User: The target is elongation factor P from Alphaproteobacteria.

Target sequence: MKINGNQIKIGNVLEHKGSLFVVTKTQAVKPGKGGAFNQVEMKSIIDNTKLNERFRADEIVERVRIDSESYQFLYSNDSELIFMNSNTYEQISVNQSMLDEKNHS

Starting minibinder: QQAIVERVSKDNREYFLEAAARFYLAIQSGDFEKAENILEFFYDYYKNEDPEYGAYLKELLEEIRERRKRRKERQ

The two are predicted to dock like this:
């Protein structure tokens, strides 16, 4: 869902720079020169680091909406975590190696 | 082995399931700092989108924080 920079609110999840962030603080700013912008603090879903960004009031930003599926954690083994969709009962695995932060900096 | 219902965006399912998996692994390994950080992400999102689920997540968050506090006091 596309929103403007001035519509960003606390609790929104944004897709930004190829990752997901949850908005924790916002502050609207109207400087004497330049356009209005929104100063946003947000946390990465991947490593929980804080990022401070400025979004122009009219800038287009991608918001992630929860039209949600419910999953239950079932069990884990040495290589995977297994989740089940609570409505369809379809099982999906998440490989533990994908979660290893060996993902290089 | 606690069955916890995770709410997951249809469009970004992989990201949300990976975060949930990291949470469960952190709990299993006793890394409660990492578990707390991941749970804060979900709480920050759901506290406004689904207040009832947000309240549930807050209770879990408080439990983790209390466990970390007691562990610190013993050191």
């Amino acid at each position: 869902m596309k929103i403007n920079g001035n519509q960003i609110k606390i609790g929104n999840v944004l897709e930004h720079k190829g990752s997901l962030f949850v908005v924790t603080k916002t502050q609207a700013v109207k400087p004497g020169k330049g356009g209005a912008f929104n100063q946003v603090e947000m946390k990465s879903i991947i490593d929980n680091t804080k990022l401070n960004e400025r979004f122009r009031a009219d800038e287009i930003v991608e918001r992630v909406r929860i039209d949600s599926e419910s999953y239950q954690f079932l069990y884990s083994n040495d290589s995977e975590l297994i989740f089940m969709n609570s409505n369809t009962y379809e099982q999906i695995s998440v490989n533990q190696s994908m979660l290893d932060e060996k993902n290089h900096s | 082995q606690q069955a916890i219902v995770e709410r997951v965006s249809k469009d970004n399912r992989e990201y949300f399931l990976e975060a949930a998996a990291r949470f469960y692994l952190a709990i299993q390994s006793g890394d409660f700092e990492k578990a707390e950080n991941i749970l804060e992400f979900f709480y920050d999102y759901y506290k406004n989108e689904d207040p009832e689920y947000g309240a549930y997540l807050k209770e879990l968050l408080e439990e983790i924080r209390e466990r970390r506090k007691r562990r610190k006091e013993r050191q």

All structures and binding effects discussed here are computed predictions, not measurements.

With the starting design as the reference, what is the predicted net effect on binding of the swaps Y15F/R22E?

Reply: Binder Y15 lies against target L20 and I45 and hydrogen-bonds to the G18 backbone, while binder R22 touches target L99 and bonds to its backbone. The prediction is a net loss, so the reference stays. The variant cannot be placed reliably on the target, but both swaps remove hydrogen-bond donors, which may be the cost.

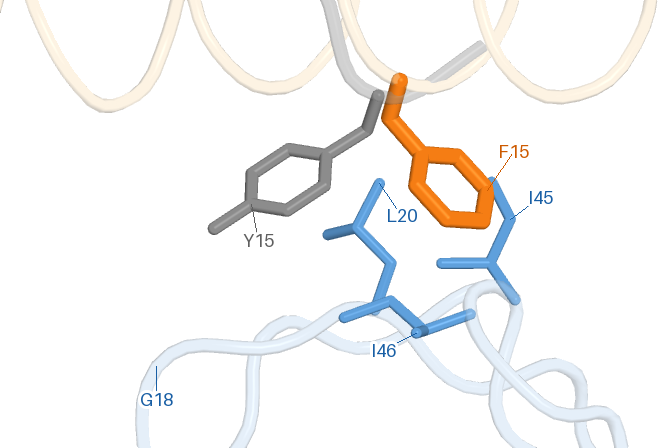
Y15F overlaid on the reference pose near target G18, L20 and I45, with the old side chain gray, the new one orange and target residues blue. Dashes in these pictures mark polar contacts in a single prediction; some don't hold up in repeat predictions, and the text doesn't count them.

User: Is predicted binding stronger or weaker for S9P/N12A?

Reply: Binder S9, in the strand, hydrogen-bonds to the target's R65 backbone, and binder N12, in the following loop, rests on target L20 and V64. Predicted binding is weaker, and the new contacts are uncertain. Proline may distort the strand, or alanine may cover too little of that nonpolar patch.

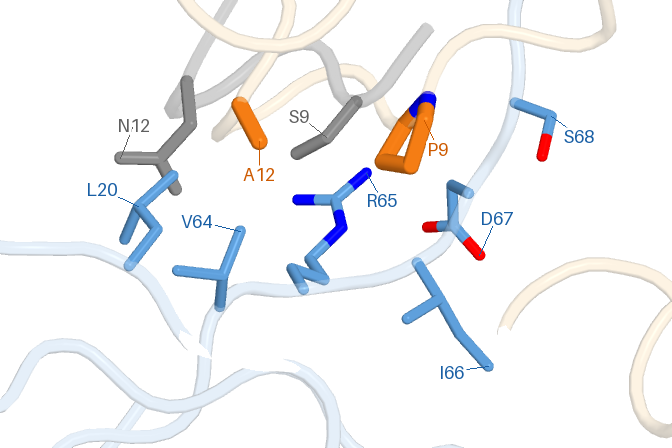
S9P/N12A beside target L20, V64 and R65.

User: If the binder carries Q1L/R22Y, is it expected to bind more strongly?

Reply: Binder Q1 has no lasting partner, while R22, in the first helix, bonds to the backbone of target L99. No, binding is expected to weaken. No dependable pose emerges. Both replacements of R22 accompany a loss, suggesting that its long, flexible donor suits this spot, though neither is tested alone.

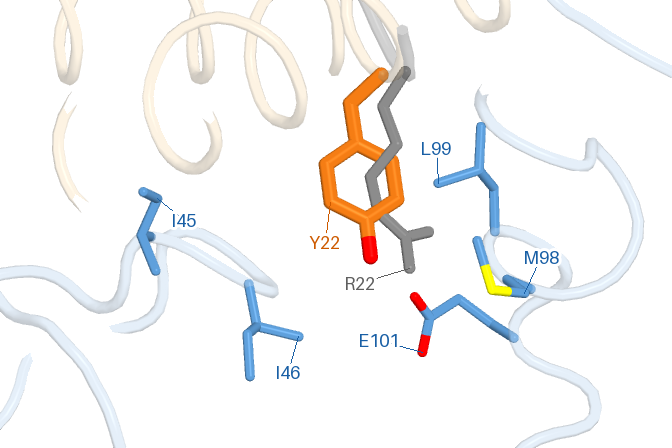
R22Y overlaid on the reference pose near target M98, L99 and E101.

User: Is N12W/F41M expected to enhance or reduce affinity?

Reply: Binder N12 touches target L20 and V64, and binder F41, in the second helix, nestles among target F21, V22, S44 and I45. The pair is expected to reduce affinity. Its placement is unresolved, but methionine may fill the site less well than a flat ring, and tryptophan may crowd the loop.

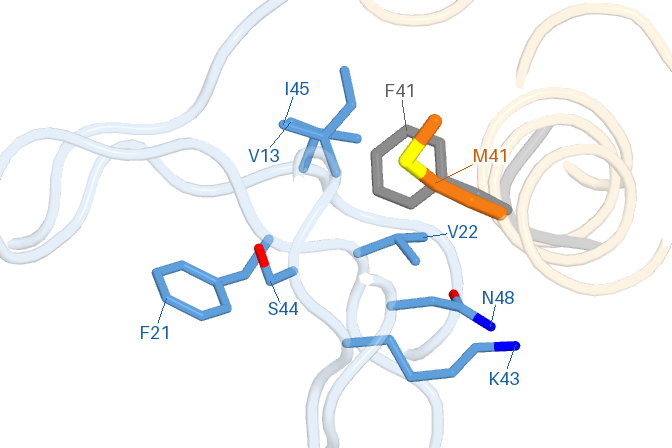
F41M overlaid on the reference pose among target F21, V22, S44 and I45.

User: What's the computed binding verdict on A3M/E40F?

Reply: Binder A3 makes no stable contact, while E40, in the second helix, forms a salt bridge with target K43. Unfavorable: computed binding is weaker, with no trustworthy pose. Phenylalanine cannot pair with lysine's charge as glutamate does, which is a plausible cause.

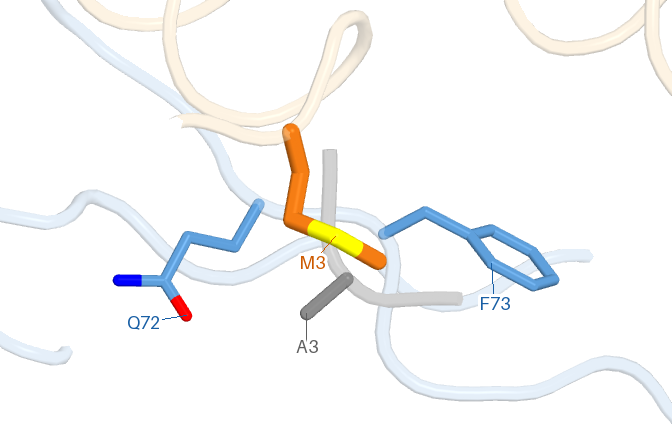
A3M overlaid on the reference pose near target Q72 and F73.

User: What net effect is predicted when the reference takes on Q2H/E6G?

Reply: Binder Q2 only grazes target F73, and binder E6 pairs backbone to backbone with target Y71. A net loss in binding is predicted, and the bound arrangement is unclear. Glycine can make the same backbone bond, so its flexibility may instead loosen the strand that presents it.

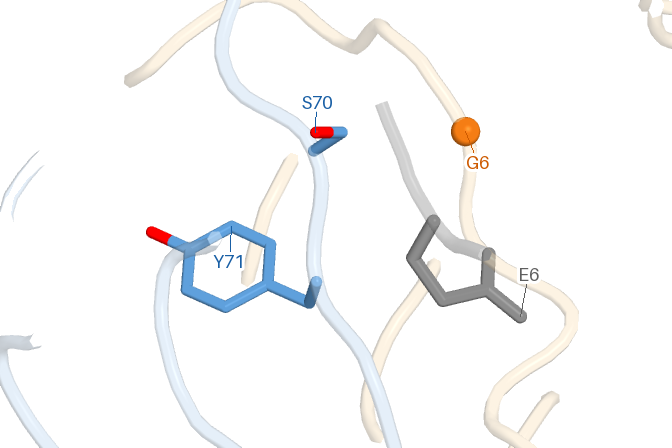
E6G beside target S70 and Y71.

User: Which word fits the modelled binding of I4L/A21Y, stronger or weaker?

Reply: Binder I4 brushes target Y71, Q72 and F73, while binder A21, in the first helix, sits against target L81, F83 and V94. Modelled binding is weaker. There is no reliable structure to inspect, but tyrosine probably overfills a hydrophobic spot that accommodates a methyl group.

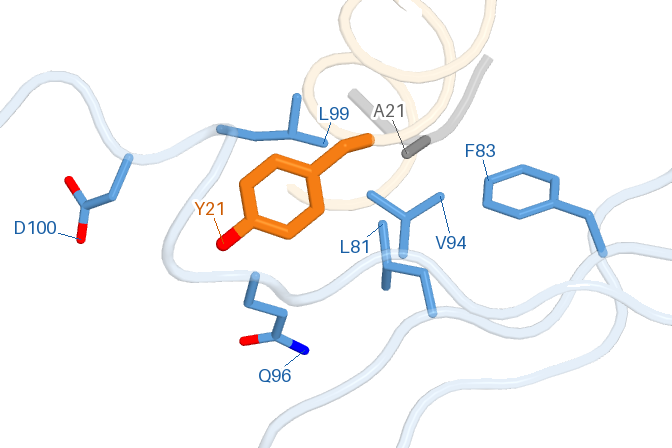
A21Y facing target L81, F83 and V94.

User: Would A3Q/S9Y strengthen predicted binding?

Reply: Binder A3 lacks a regular partner, and S9 bonds to the backbone of target R65. No, predicted binding weakens, and the new contacts cannot be assigned. Since the proline variant also loses, the end of the strand may prefer a small residue with an unconstrained backbone.

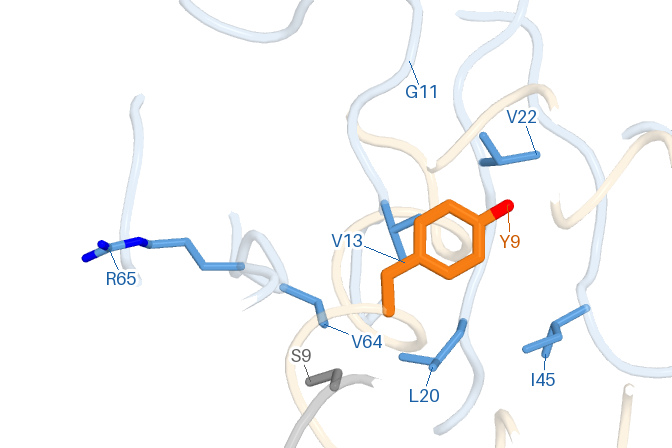
S9Y overlaid on the reference pose, with target V13, V64 and R65.

User: Should we expect N12Q/L17F to raise or lower affinity?

Reply: Binder N12 meets target L20 and V64, and binder L17, in the first helix, fits against target Y71, F83 and I92. It is expected to lower affinity, with no settled pose. Both swaps keep the general chemistry but add bulk, so fit may be the problem at either site.

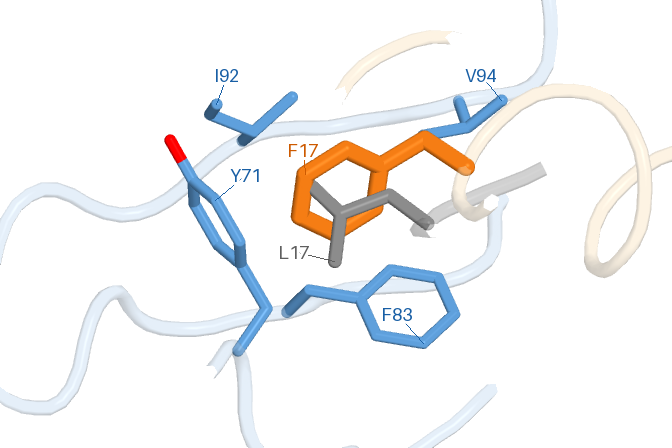
L17F among target Y71, F83 and I92.

User: What's the predicted verdict on A3K/L25F?

Reply: Binder A3 has no consistent contact, whereas L25, in the first helix, leans on target L81 and Q96. Unfavorable: weaker predicted binding. The variant's position is uncertain, but a rigid ring may fit there less well than branched leucine.

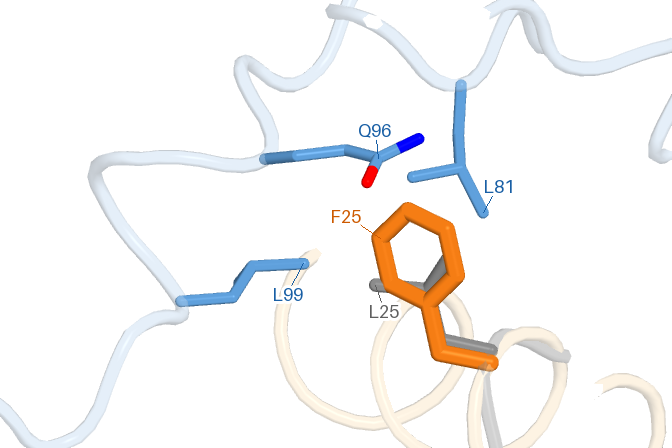
L25F overlaid on the reference pose near target L81, Q96 and L99.

User: What is the net effect of R13L/N37H on computed binding?

Reply: Binder R13, early in the first helix, lies along target Y71 and hydrogen-bonds to it. Binder N37, in the second, touches target N48 and bonds to it through its own backbone. The computed result is a net loss, without a clear pose. Leucine gives up arginine's charge and hydrogen bonding, which may matter, though histidine could also contribute.

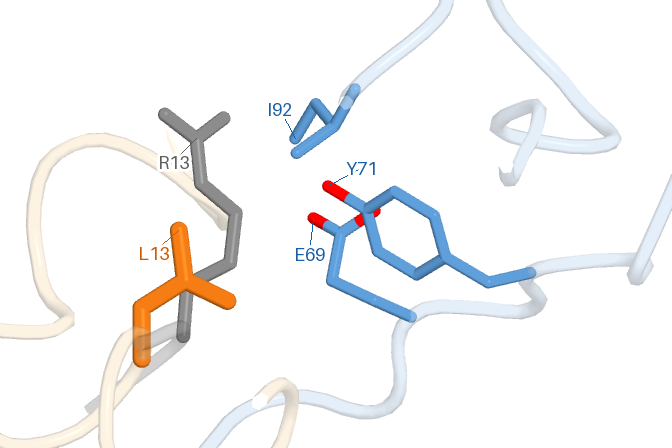
R13L near target E69, Y71 and I92.

User: Stronger or weaker: what is predicted for R13K/E14G?

Reply: Binder R13 engages target Y71, while its helix neighbor E14 has no persistent contact. Predicted binding is far stronger, and this variant becomes the reference.

The binder shifts, and its K13 forms a salt bridge with target E15, while G14 stays free of regular contacts. The strand changes partners: binder V8 pairs with the target backbone at Y71 instead of E69, and binder K10 gains a backbone bond and a salt bridge to target E69. The bonds from binder E6 and S9 to target Y71 and R65 disappear. Lysine's shorter, still positive side chain or glycine's flexibility may allow better seating, but their effects cannot be separated.

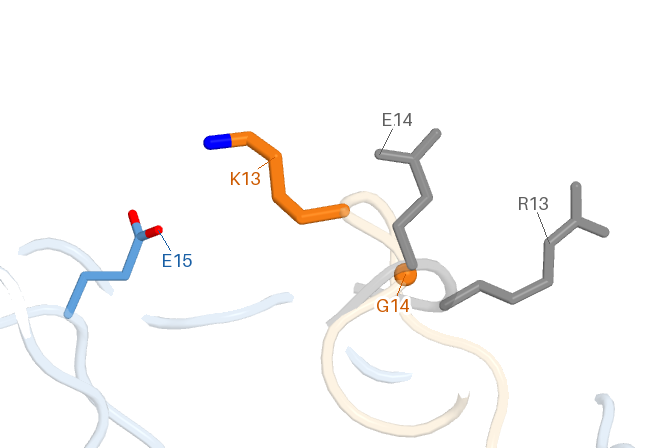
R13K/E14G with target E15, the earlier binder overlaid on the new pose.

User: If this reference also carries V5I/E18P, does modelled binding get stronger?

Reply: Binder V5 has no stable partner, and E18, within the first helix, rests against target L99. No, modelled binding weakens sharply, and no reliable pose is found. Proline lacks the backbone NH that a helix needs, so it probably disturbs this contact-rich segment.

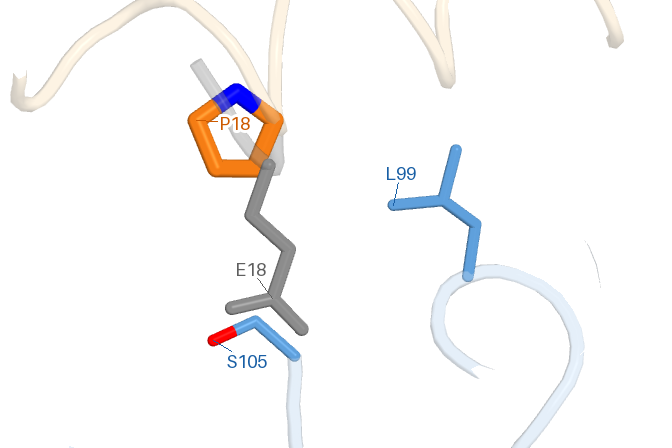
E18P near target L99 and S105.

User: Is A3N/Y15H expected to be affinity-enhancing or affinity-reducing?

Reply: Binder A3 still makes no lasting contact. In the shifted reference, binder Y15 touches target E15, L20 and V64 and hydrogen-bonds to that glutamate. The variant is expected to be strongly reducing. Its contacts are unresolved, but histidine's smaller, more polar ring may lack tyrosine's reach and nonpolar coverage.

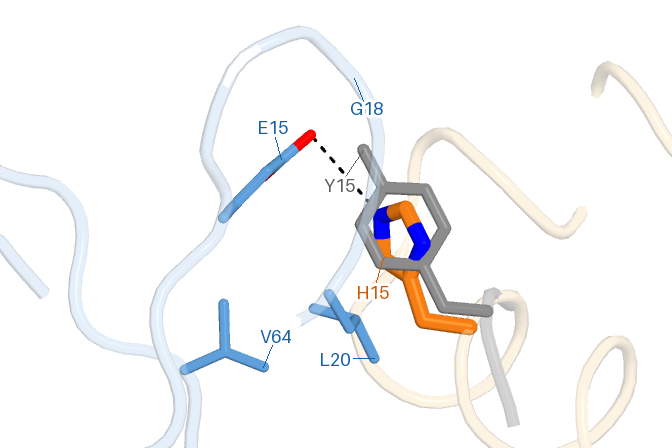
Y15H beside target E15, L20 and V64.

User: What verdict do the predictions give Y46F/Y53F?

Reply: Neither binder Y46, in the second helix, nor Y53, in the third, consistently touches the target in this reference. Very unfavorable: predicted binding is much weaker, with no dependable placement. The contacts do not explain why removing these hydroxyls costs so much.

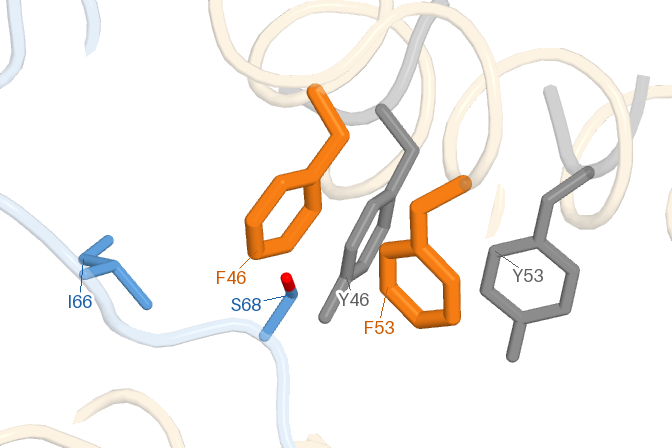
Y46F/Y53F with target I66 and S68.

User: What net change in binding is predicted for E6F/D11E?

Reply: Binder E6 now only skims target Y71 and Q72, and binder D11, in the loop, lies against target V64 and I66. A net gain is predicted, so these swaps join R13K/E14G in the reference.

The pose moves again. Binder F6 pairs with the backbone of target Y71, and binder E11 touches target V64 and R65, bonding to the latter's backbone. Binder V8 returns from target Y71 to E69 for its backbone bond, and binder R7 meets target S68. Binder K10 loses its backbone bond and salt bridge to target E69 but settles against D67. Phenylalanine's preference for strands may steady the pairing, and glutamate's extra length may suit the loop, though neither swap is isolated.

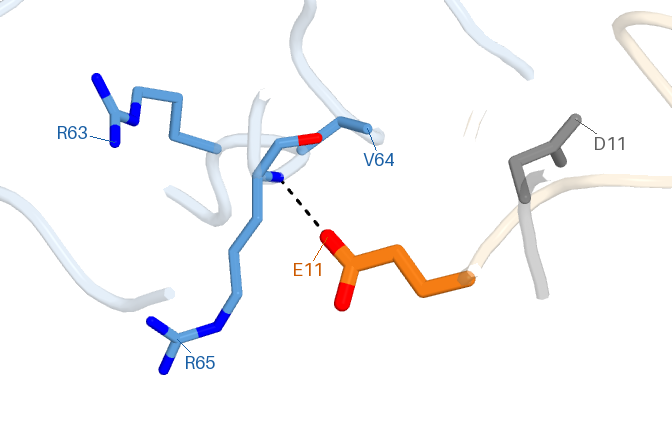
D11E near target R63, V64 and R65, the earlier binder overlaid on the new pose.

User: Does S9P/Y15H come out stronger or weaker in predicted binding?

Reply: Binder S9 now lightly contacts target V64, R65, D67 and S68. Binder Y15 again covers target L20 and I45 and bonds to the G18 backbone. Predicted binding is much weaker.

Binder P9 makes only glancing contacts, and H15 just grazes target I45, without the hydrogen bond. Binder R7 and K10 lose their packing against target S68, as does binder E11 against target V64. A new bond from binder N48 to the target's I10 backbone and a salt bridge from binder E49 to target R63 apparently do not compensate. As with the earlier swaps of Y15, losing the hydroxyl-bearing ring may hurt, as may proline in the strand.

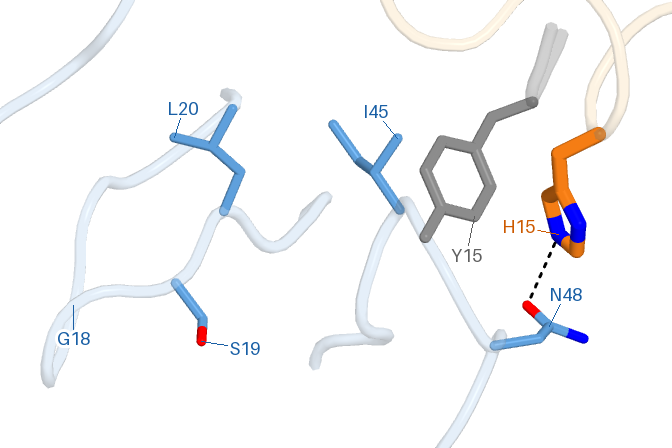
Y15H near target G18, L20 and I45.

User: With S9Y/E49L, would computed binding get stronger?

Reply: Binder S9 sits loosely by target R65 and its neighbors, and binder E49, in the second helix, rests on target I66. No, computed binding falls steeply.

Binder Y9 now lies against target I66 and S68, and binder V8 against target E69, but binder L49 only brushes target G11. Binder K10 loses target S68, and binder E11 loses both its contact with target V64 and its bond to the R65 backbone. The pose shifts, suggesting that bulky tyrosine gains its contacts at the loop's expense, although E49L may share the blame.

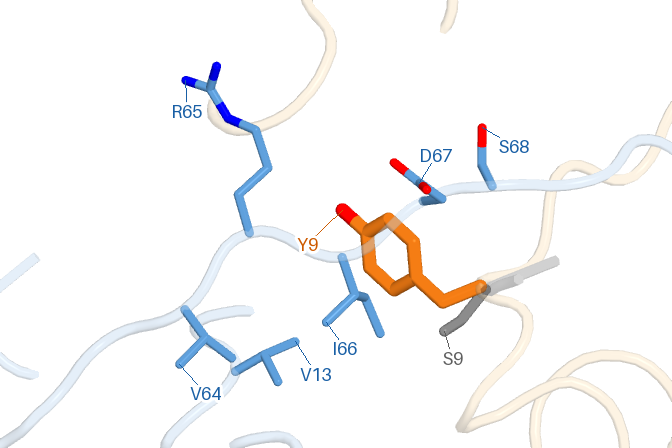
S9Y beside target R65, I66 and S68.

User: Is E11H/K34I expected to enhance affinity or reduce it?

Reply: Binder E11 engages target V64 and R65, and binder K34, in the second helix, forms a salt bridge with target E101. It is expected to reduce affinity greatly, so the reference stands.

Binder H11 touches target L20 and V64 without bonding to R65, and binder I34 has no lasting partner. Binder N12 trades target L20 for contact and a hydrogen bond with I45. The salt bridge to target E69 passes from binder K13 to K10, which leaves target S68. The lost charge pair with target E101 and the rearranged loop are both plausible causes.

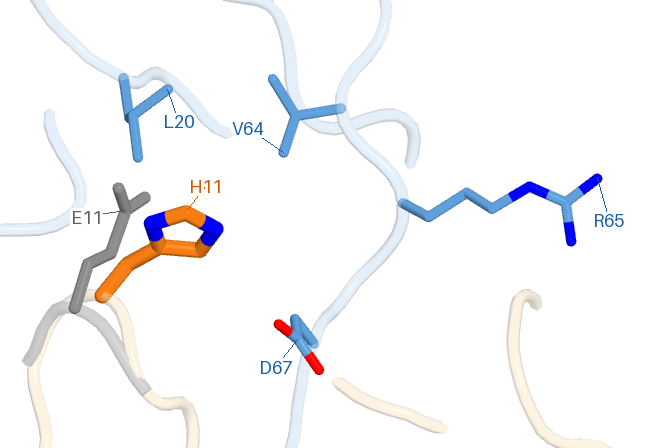
E11H near target L20, V64 and R65, the reference overlaid on the variant's pose.

User: Which design is best overall, and what does this target want from a binder?

Reply: The best carries E6F/D11E/R13K/E14G. It is predicted to bind far better than the start, and its interface is modelled with confidence.

Its sequence is: QQAIVFRVSKENKGYFLEAAARFYLAIQSGDFEKAENILEFFYDYYKNEDPEYGAYLKELLEEIRERRKRRKERQ

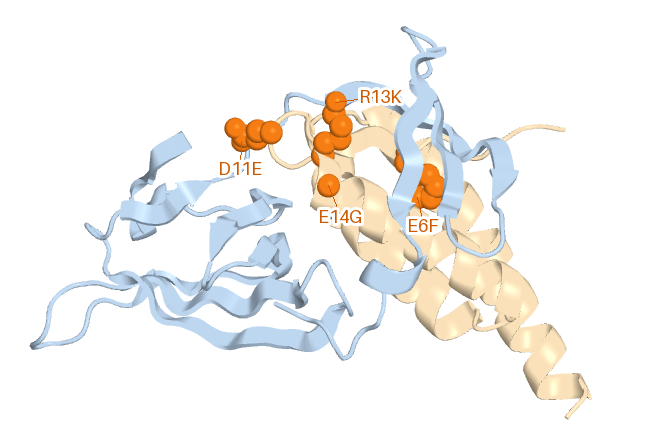
The whole final complex, with the target pale blue, the binder pale orange and side chains that differ from the start as orange spheres.

The predictions favor a binder whose positions 6, 8 and 10 pair backbone to backbone with target Y71, E69 and D67. That seems to call for a strand-friendly residue at 6 and a small one such as serine at 9, followed by binder E11 and N12 against target V64, R65 and L20.

They also favor closely fitted hydrophobic contacts on two target patches. Binder L17, A20, A21, Y24 and L25 cover the one around target L81 and F83, with leucine preferred at 17 and 25 and a small side chain at 21. Binder Y15, F16, F41, Y45 and Y46 spread aromatic rings over target V13, L20, V22, I45 and I66, with the tyrosines adding hydrogen bonds. Positive side chains complete the interface: binder K13 and K34 pair with target E69 and E101, and binder R22 lies against target L99.

Because every variant combines two swaps, each single-position preference is an inference. With that limit, the predictions favor avoiding glycine at binder position 6, proline at 9 or 18, extra bulk at 9, 12, 17, 21 or 25, removal of tyrosine hydroxyls, and nonpolar replacements for salt-bridging residues.